# An antibody Fv against ribosomal protein eL31

The surface we are looking at is a strand edge beside a helix, with hydrophobic side chains between them and charged ones near the helix's end. It belongs to the large ribosomal subunit protein eL31 from Caldivirga, and our binder is an antibody Fv.

Target sequence: MSSNEIILTINLRDVKEASRRIRAPYAARFIKRIIARYVKVDEDKVKLNENLNNLLWSRGIQKPPSRIKVKVTKREDGSVLVEYQG

Starting design: VH: QVQLVQSGAEVKKPGASVKVSCKASGYTFTDYFSNWVRQAPRQGLEWMGMINPSDGNTRYAQKFKDRVTMTRDTSTSTVYMELSSLRSEDTAVYYCAREPAFNLPKESDYWGQGTLVTVSS VL: DIVMTQTPLSLSVTPGQPASISCRSSESLDQHIGIINLYWYLHKPGQPPQLLIYLGSNRASGVPDRFSGSGSGTDFTLKISRVEAEDVGVYYCMQNRDEPATFGGGTKVEIK

Predicted starting complex, target first:
């Protein structure tokens, strides 16, 4: 595993409890907060890639999976990219 | 060899400040977070905060947020922890410890030798 | 803050006998990421703390296989299968799921 990458599984049970109107923005903030805490960066440095955003803002968020696997990559500009893996 | 060498013991009066240094060697300084942990006499370990030496960002435990400042000097591979408004309960051994940013064990794996700070009237 | 409670406070062990140290967290340490954010340290007299176990059950480099960590949720155990004289010191569990990272109160292990 690269020293700039880690693979994490995120438990989304709390996202299912949010109302449908706010679930997508709540899920995005939840993922960013959890990742920022684990890799110890400011939350505003955590970016979700297109396929993860599509998962969160499309039909999938109304019935979110209990767990998602993500790849977390530290980029050269100090940002942290989160990519959906499954 | 990885080494974290801290500054020497200090004796302070209540109300003063102390600044402890921690010089790193044997690894890429900016690839590791630096944590500060203290232990008061006959007590357990207490996390105070951390600094990312690559950008200088800090995260402090709420208990210390108004009194602690952590800084670094990348040219000398040194981190600093300053604690102000000292009280007798701040008497403790203060440790710096490095933590890998992304690699396992993803927690502090090497510690400095400790710096005794004694606060007495 | 997550409170970490260790038992016993001290443990006197005959050399070669097993020892077991318990750690309980006020909140589940594997709730959000599926990784157990629990660590064990040994603080020997005159030395800095030494990382023994990371992420619940993984031995740190150089740690003998007589040390093992187990548990999940809120209940965790460090076991020493055969205590040796070099194992004396104070053992701490620590969580880093939430800031601040918090330690248990410690368990002093002595040889008798």

Every structure and outcome here comes from a computer prediction, with no assay behind it. Binder residues carry HC or LC, for heavy or light chain, and unprefixed residues are the target's. Numbering runs sequentially along each chain. Each mutant is made from, and compared with, the baseline: the best design so far.

## CDR-L1 and the surroundings of Lys40

We begin with LC H32G+I33L, which ranks worse. In the baseline, LC His32 pairs its backbone with that of Asn11 and rests against Phe30 and Ile34, while LC Ile33 touches Leu8, Ile34 and Tyr38. Glycine plausibly costs packing and loosens the loop, but the mutant cannot be placed reliably, so its contacts are unknown.

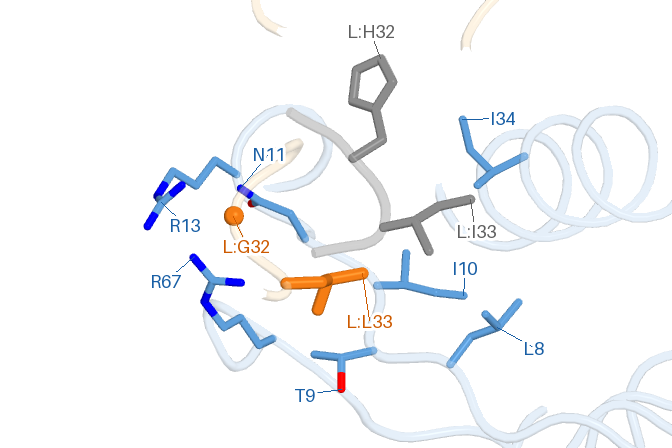
LC H32G+I33L overlaid on the baseline pose near Leu8, Asn11 and Ile34, with old side chains gray, new ones orange and target residues blue. Each close-up shows one of several predicted models, with close polar atoms joined by dashes; some don't hold up in repeat predictions, and the text doesn't count them.

With HC F33Y+E107G, predicted binding is weaker. HC Phe33 lies against Lys40, which HC Glu107 only grazes. No dependable complex emerges to show whether the added hydroxyl or the lost acid matters.

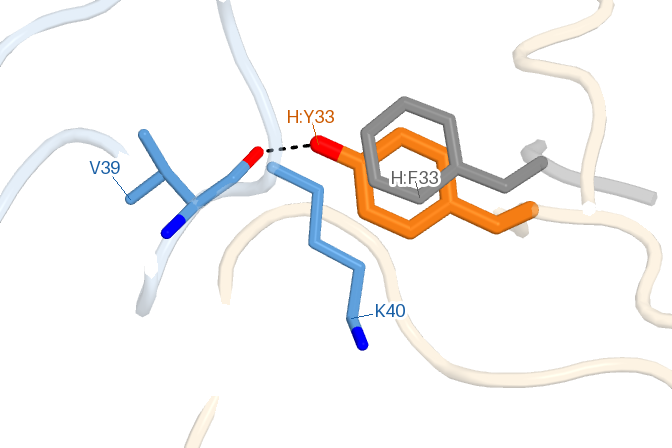
HC F33Y beside Val39 and Lys40.

HC E99D + LC I33L also ranks worse. HC Glu99 forms a salt bridge with Lys40, and aspartate may be too short to keep it. Leucine, meanwhile, moves the branch of a side chain that fits against Leu8, Ile34 and Tyr38. The mutant's placement is uncertain, so either explanation is conjecture.

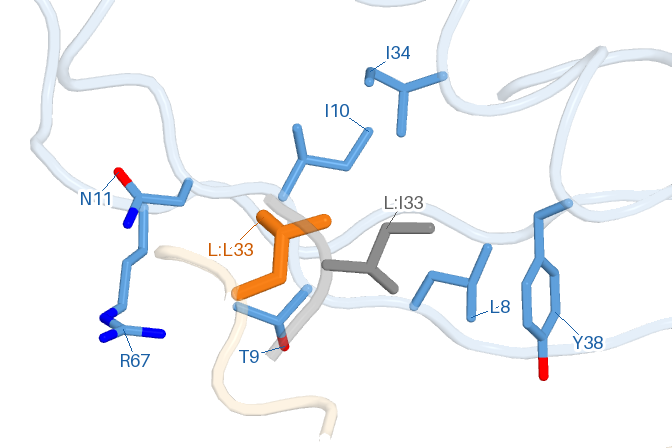
LC I33L overlaid on the baseline pose near Leu8, Ile34 and Tyr38.

Next, HC F33Q + LC I33H+G34W weakens predicted binding. Two hydrophobic contact residues become more polar, and a large ring replaces LC Gly34, which just brushes Thr9 and Arg67. Lost packing or crowding could be responsible, though we have no trustworthy pose to check.

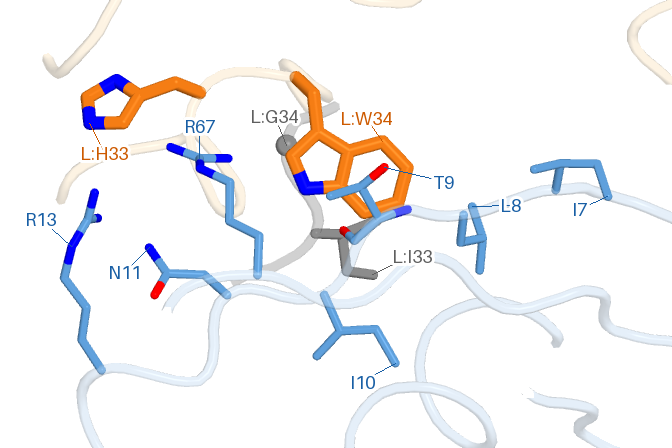
LC I33H+G34W overlaid on the baseline pose near Leu8, Thr9 and Arg67.

## The CDR-H3 tip and CDR-L3

HC R59S+F102K + LC D98G ranks below the baseline. HC Phe102 nestles among Asn4, Glu5, Ile6, Val39 and Lys74, where a lysine would put charge beside hydrophobic groups and another lysine. The other changes remove HC Arg59 from near the like-charged Arg37 and alter LC Asp98, whose backbone hydrogen-bonds to Arg37. The new contacts are unresolved.

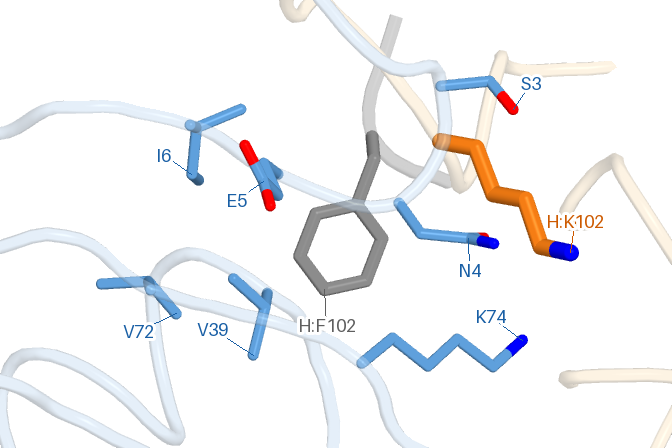
HC F102K overlaid on the baseline pose near Ile6, Val39 and Lys74.

For HC F102L + LC N96Q+E99K, the ranking is again worse. In the baseline, Arg37 has hydrogen bonds with LC Asn96 and a salt bridge with LC Glu99. Reversing that charge while shrinking HC Phe102 could weaken two patches at once, although the prediction settles on no clear arrangement.

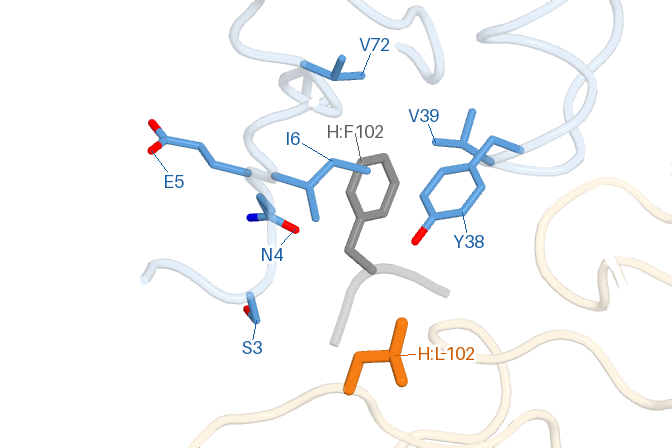
HC F102L overlaid on the baseline pose near Ile6, Tyr38 and Val39.

Now take HC F102W + LC G34D+E99W, which ranks far better and becomes the baseline. HC Trp102 gives up Asn4 but extends to Tyr38, Val72 and Thr73. LC Asp34 lies against Thr9 and pairs with its backbone, where glycine hardly made contact. LC Trp99 trades the Arg37 salt bridge for packing against Lys40.

Elsewhere, HC Asn103 gains a hydrogen bond to the Ser3 backbone and LC Asn96 gains one to Lys40, while HC Lys106 stops packing against Tyr38. Broader packing and strand pairing may both help, but no single change can take the credit.

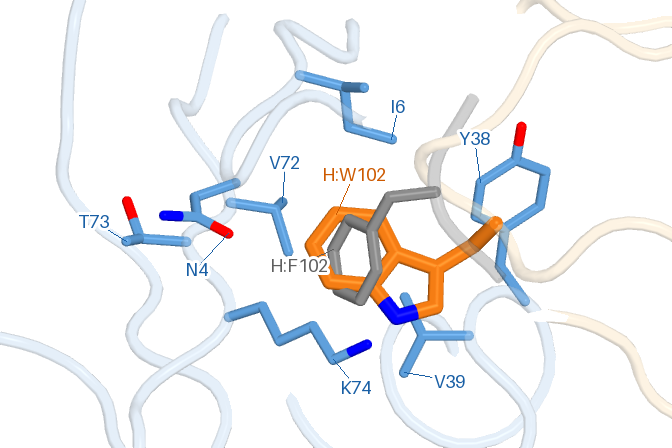
HC F102W among Ile6, Tyr38, Val39, Val72, Thr73 and Lys74.

## The strand edge and the target's N-terminus

Against this baseline, LC I33T+N96Q ranks far worse. LC Ile33 covers Ile34 and Tyr38 on the helix, whereas threonine sits against Leu8 and Ile10 on the strand. LC Gln96 loses the hydrogen bond to Lys40. Even these modest changes seem to loosen the hold on the helix and the loop after it.

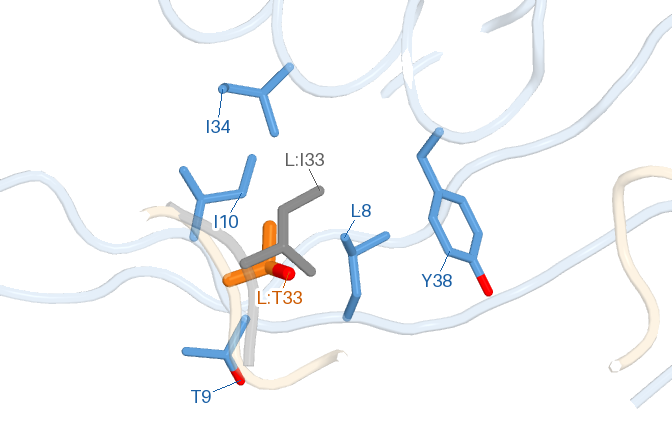
LC I33T with Leu8, Ile10, Ile34 and Tyr38.

Predicted binding is weaker for LC H32I+I33D. LC His32 bonds to Asn11 and Asp14 and touches Phe30 and Ile34; in a shifted pose, isoleucine meets Leu8, Ile34 and Tyr38. LC Asp33 takes over the Thr9 backbone pairing from LC Asp34, and LC Gln31 pairs with Asn11. But HC Trp102 loses Val72 and Thr73, so rearranging one loop may cost contacts in another.

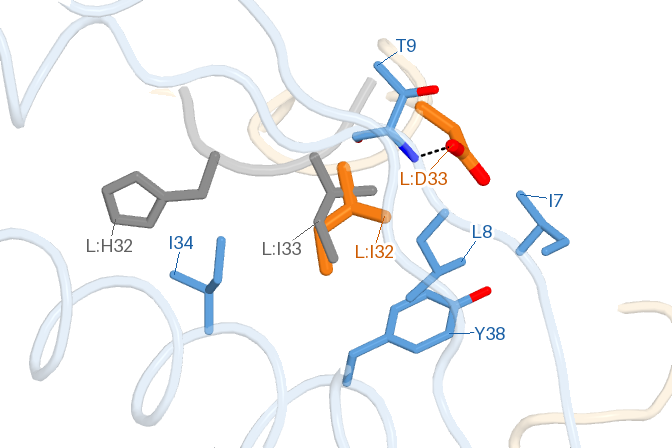
LC H32I+I33D near Leu8, Thr9, Ile34 and Tyr38, with the old binder overlaid on the new pose.

HC W102F+N103G ranks worse. Phenylalanine keeps most of tryptophan's neighbors, losing Tyr38 and adding Asn4 and Val80. Glycine drops the hydrogen bond to the Ser3 backbone and may make the loop more flexible. That makes it a reasonable suspect, though it is not tested alone.

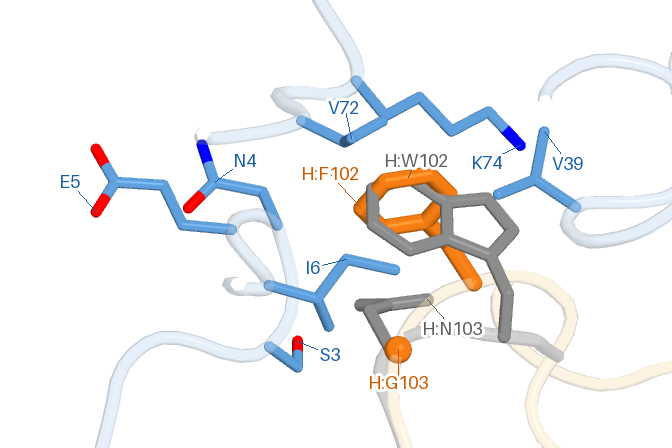
HC W102F+N103G near Ser3, Asn4, Ile6, Val39 and Lys74.

## Around Arg37 and Lys40

LC D98K+W99E gives weaker predicted binding. The LC Asp98 salt bridge to Arg37 and the LC Trp99 packing against Lys40 both disappear, and neither replacement finds a lasting partner. HC Arg59 also loses the salt bridge it makes with Asp42 in this baseline. Notice that moving an acid one position along does not preserve its role.

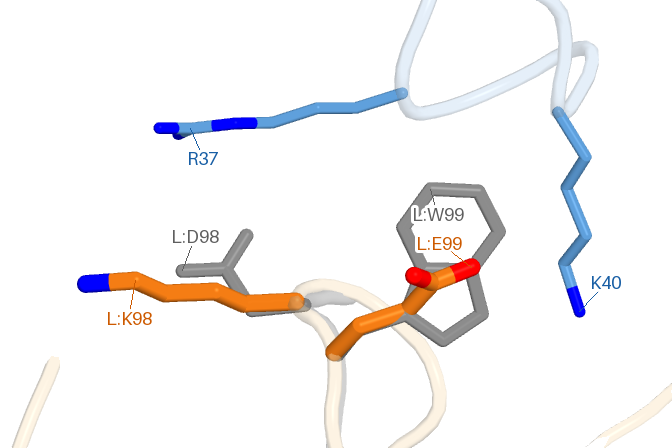
LC D98K+W99E beside Arg37 and Lys40.

With LC Q31D+N96G, the design ranks worse. The LC Gln31 backbone bond to Asn11 goes, as does the LC Asn96 bond to Lys40. Further along CDR-L1, LC Asp34 lets go of Thr9 and LC Ile35 of Leu8, which suggests that the loop's contacts depend on one another.

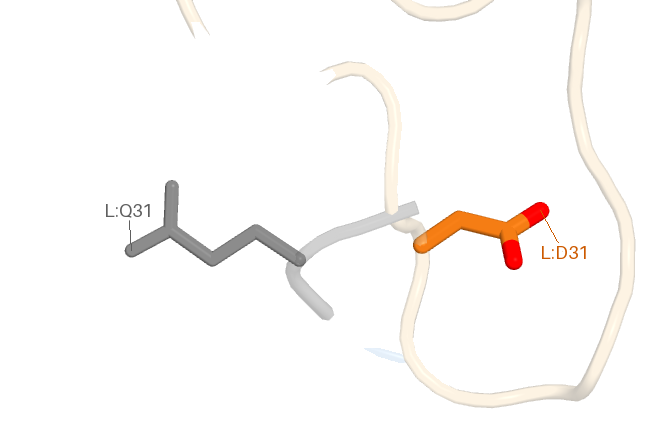
LC Q31D, with the old binder overlaid on the new pose.

Combine HC W102F+N103G with LC D98K, and predicted binding is far weaker. The Ser3 hydrogen bond and the salt bridges to Arg37 and Asp42 are lost, although HC Pro105 picks up Tyr38. The heavy-chain pair alone costs less against the same baseline, so the lysine appears to add to the damage, probably by replacing an acid with a positive charge near Arg37.

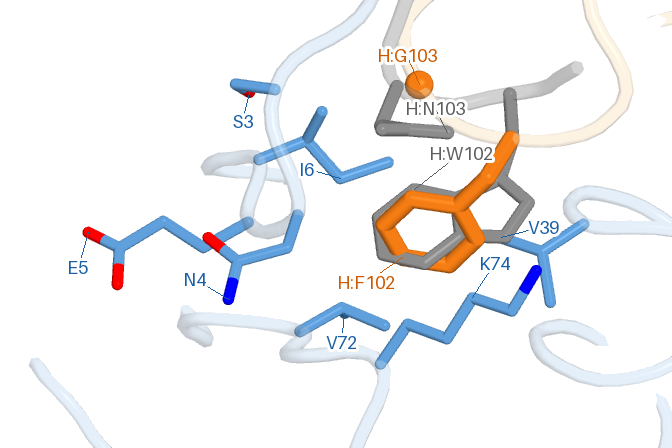
HC W102F+N103G with Ser3, Glu5, Val39, Val72 and Lys74.

LC N37E+W99Y ranks better, and we carry both changes forward. Where LC Asn37 only skims Tyr38, glutamate reaches Lys40 and forms a salt bridge. LC Tyr99 keeps a ring against that same lysine. The new charge pair may outweigh two losses: the LC Asn96 bond to Lys40 and the HC Arg59 bridge to Asp42.

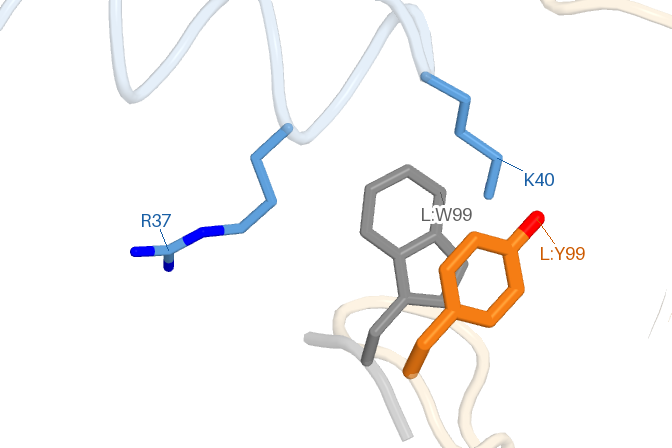
LC W99Y beside Arg37 and Lys40.

## Thr9 and the patch around Val39

LC D34E+N96I ranks about the same, so the baseline stays. Glutamate keeps the backbone pairing with Thr9 but exchanges aspartate's additional hydrogen bonds there for a salt bridge to Arg67. LC position 96 scarcely reaches Lys40 with either side chain. LC Ile33 gains Leu8 and Ile34 while LC Gln31 loses its Asn11 bond, and the trades seem to cancel.

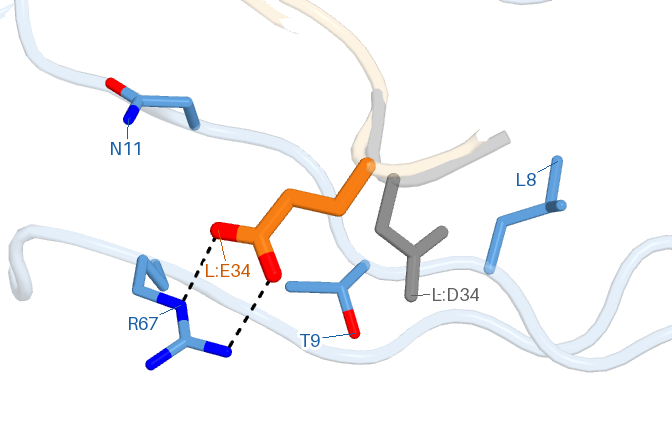
LC D34E near Thr9, Asn11 and Arg67.

For HC W102F + LC D98E, predicted binding is stronger, and this mutant becomes the baseline. LC Glu98 keeps the Arg37 salt bridge and, being one carbon longer, also lies against the arginine. HC Phe102 gives up Glu5 and Thr73 but holds Ile6, Tyr38, Val39, Val72 and Lys74. HC Asn103 adds Asn4, and HC Arg59 regains Asp42. Apparently this patch does not require the larger ring.

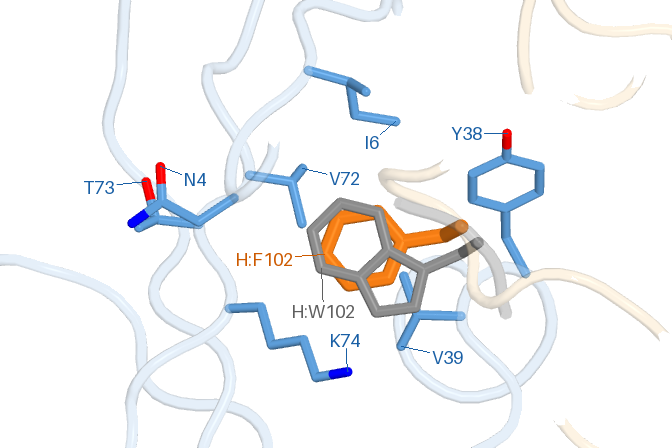
HC W102F among Ile6, Tyr38, Val39, Val72 and Lys74.

HC F102I + LC E37F ranks far worse. It removes both the ring beside Val39 and the acid that touches Tyr38 and pairs with Lys40. Either loss could matter, but the modelled complex is too uncertain to tell us.

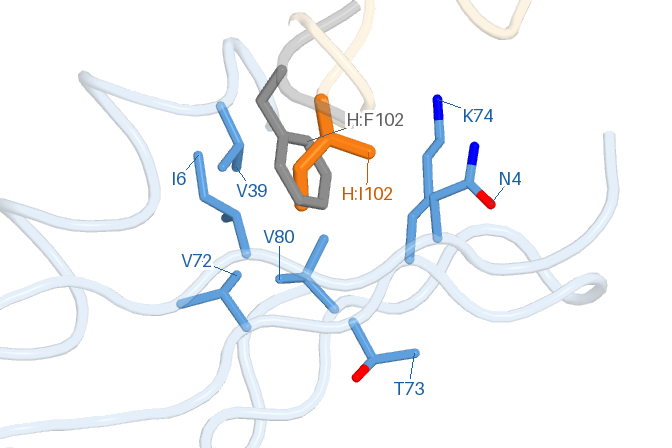
HC F102I near Ile6, Val39, Val72 and Lys74.

With HC R59L + LC D34S, predicted binding is much weaker. Leucine cannot keep the Asp42 salt bridge, and serine retains only the backbone pairing with Thr9, without aspartate's other bonds and packing. LC Glu37 also loses its bridge to Lys40, and LC Glu98 its packing against Arg37. This spread of losses may explain the size of the drop.

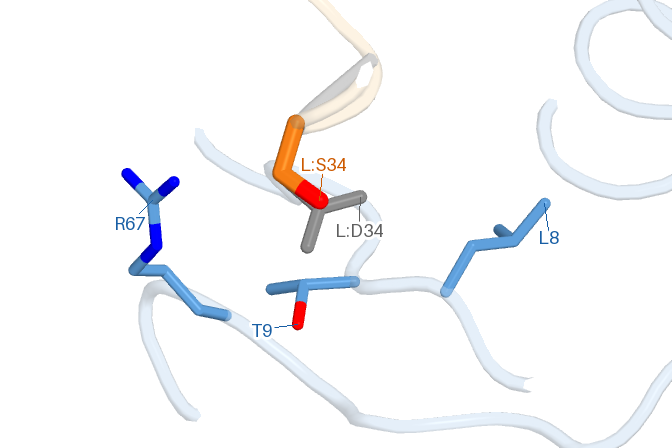
LC D34S near Leu8, Thr9 and Arg67.

## The whole interface

The best design overall is the baseline produced by HC W102F + LC D98E. It ranks far better than the start, and its interface is predicted with confidence. Because HC position 102 returns to phenylalanine, the net changes are LC G34D+N37E+D98E+E99Y.

Final design: VH: QVQLVQSGAEVKKPGASVKVSCKASGYTFTDYFSNWVRQAPRQGLEWMGMINPSDGNTRYAQKFKDRVTMTRDTSTSTVYMELSSLRSEDTAVYYCAREPAFNLPKESDYWGQGTLVTVSS VL: DIVMTQTPLSLSVTPGQPASISCRSSESLDQHIDIIELYWYLHKPGQPPQLLIYLGSNRASGVPDRFSGSGSGTDFTLKISRVEAEDVGVYYCMQNREYPATFGGGTKVEIK

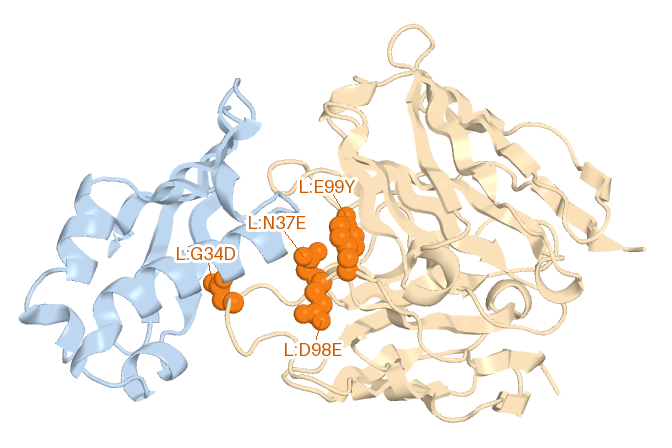
The final complex, with the target pale blue, the binder pale orange and side chains that differ from the start as orange spheres.

So what does this target want? The changes come in groups, so each preference is an inference. At the basic patch, the predictions favor acids and rings: glutamate at LC 37 for Lys40, an acid at LC 98 for Arg37, preferably glutamate, and aromatic side chains at HC 33 and LC 99 against Lys40. Nearby, arginine at HC 59 complements Asp42.

Along the strand edge, they favor aspartate or glutamate at LC 34, paired with Thr9, and histidine at LC 32, paired with Asn11, while isoleucines at LC 33 and LC 35 cover Tyr38 and Leu8. Around Ile6 and Val39, they favor phenylalanine or tryptophan at HC 102, with HC Asn103 bonding to Ser3.

The changes to avoid, on these predictions, are a positive charge at LC 98, a nonaromatic residue at HC 102, a polar residue at LC 33, and glycine in place of side chains that touch the target.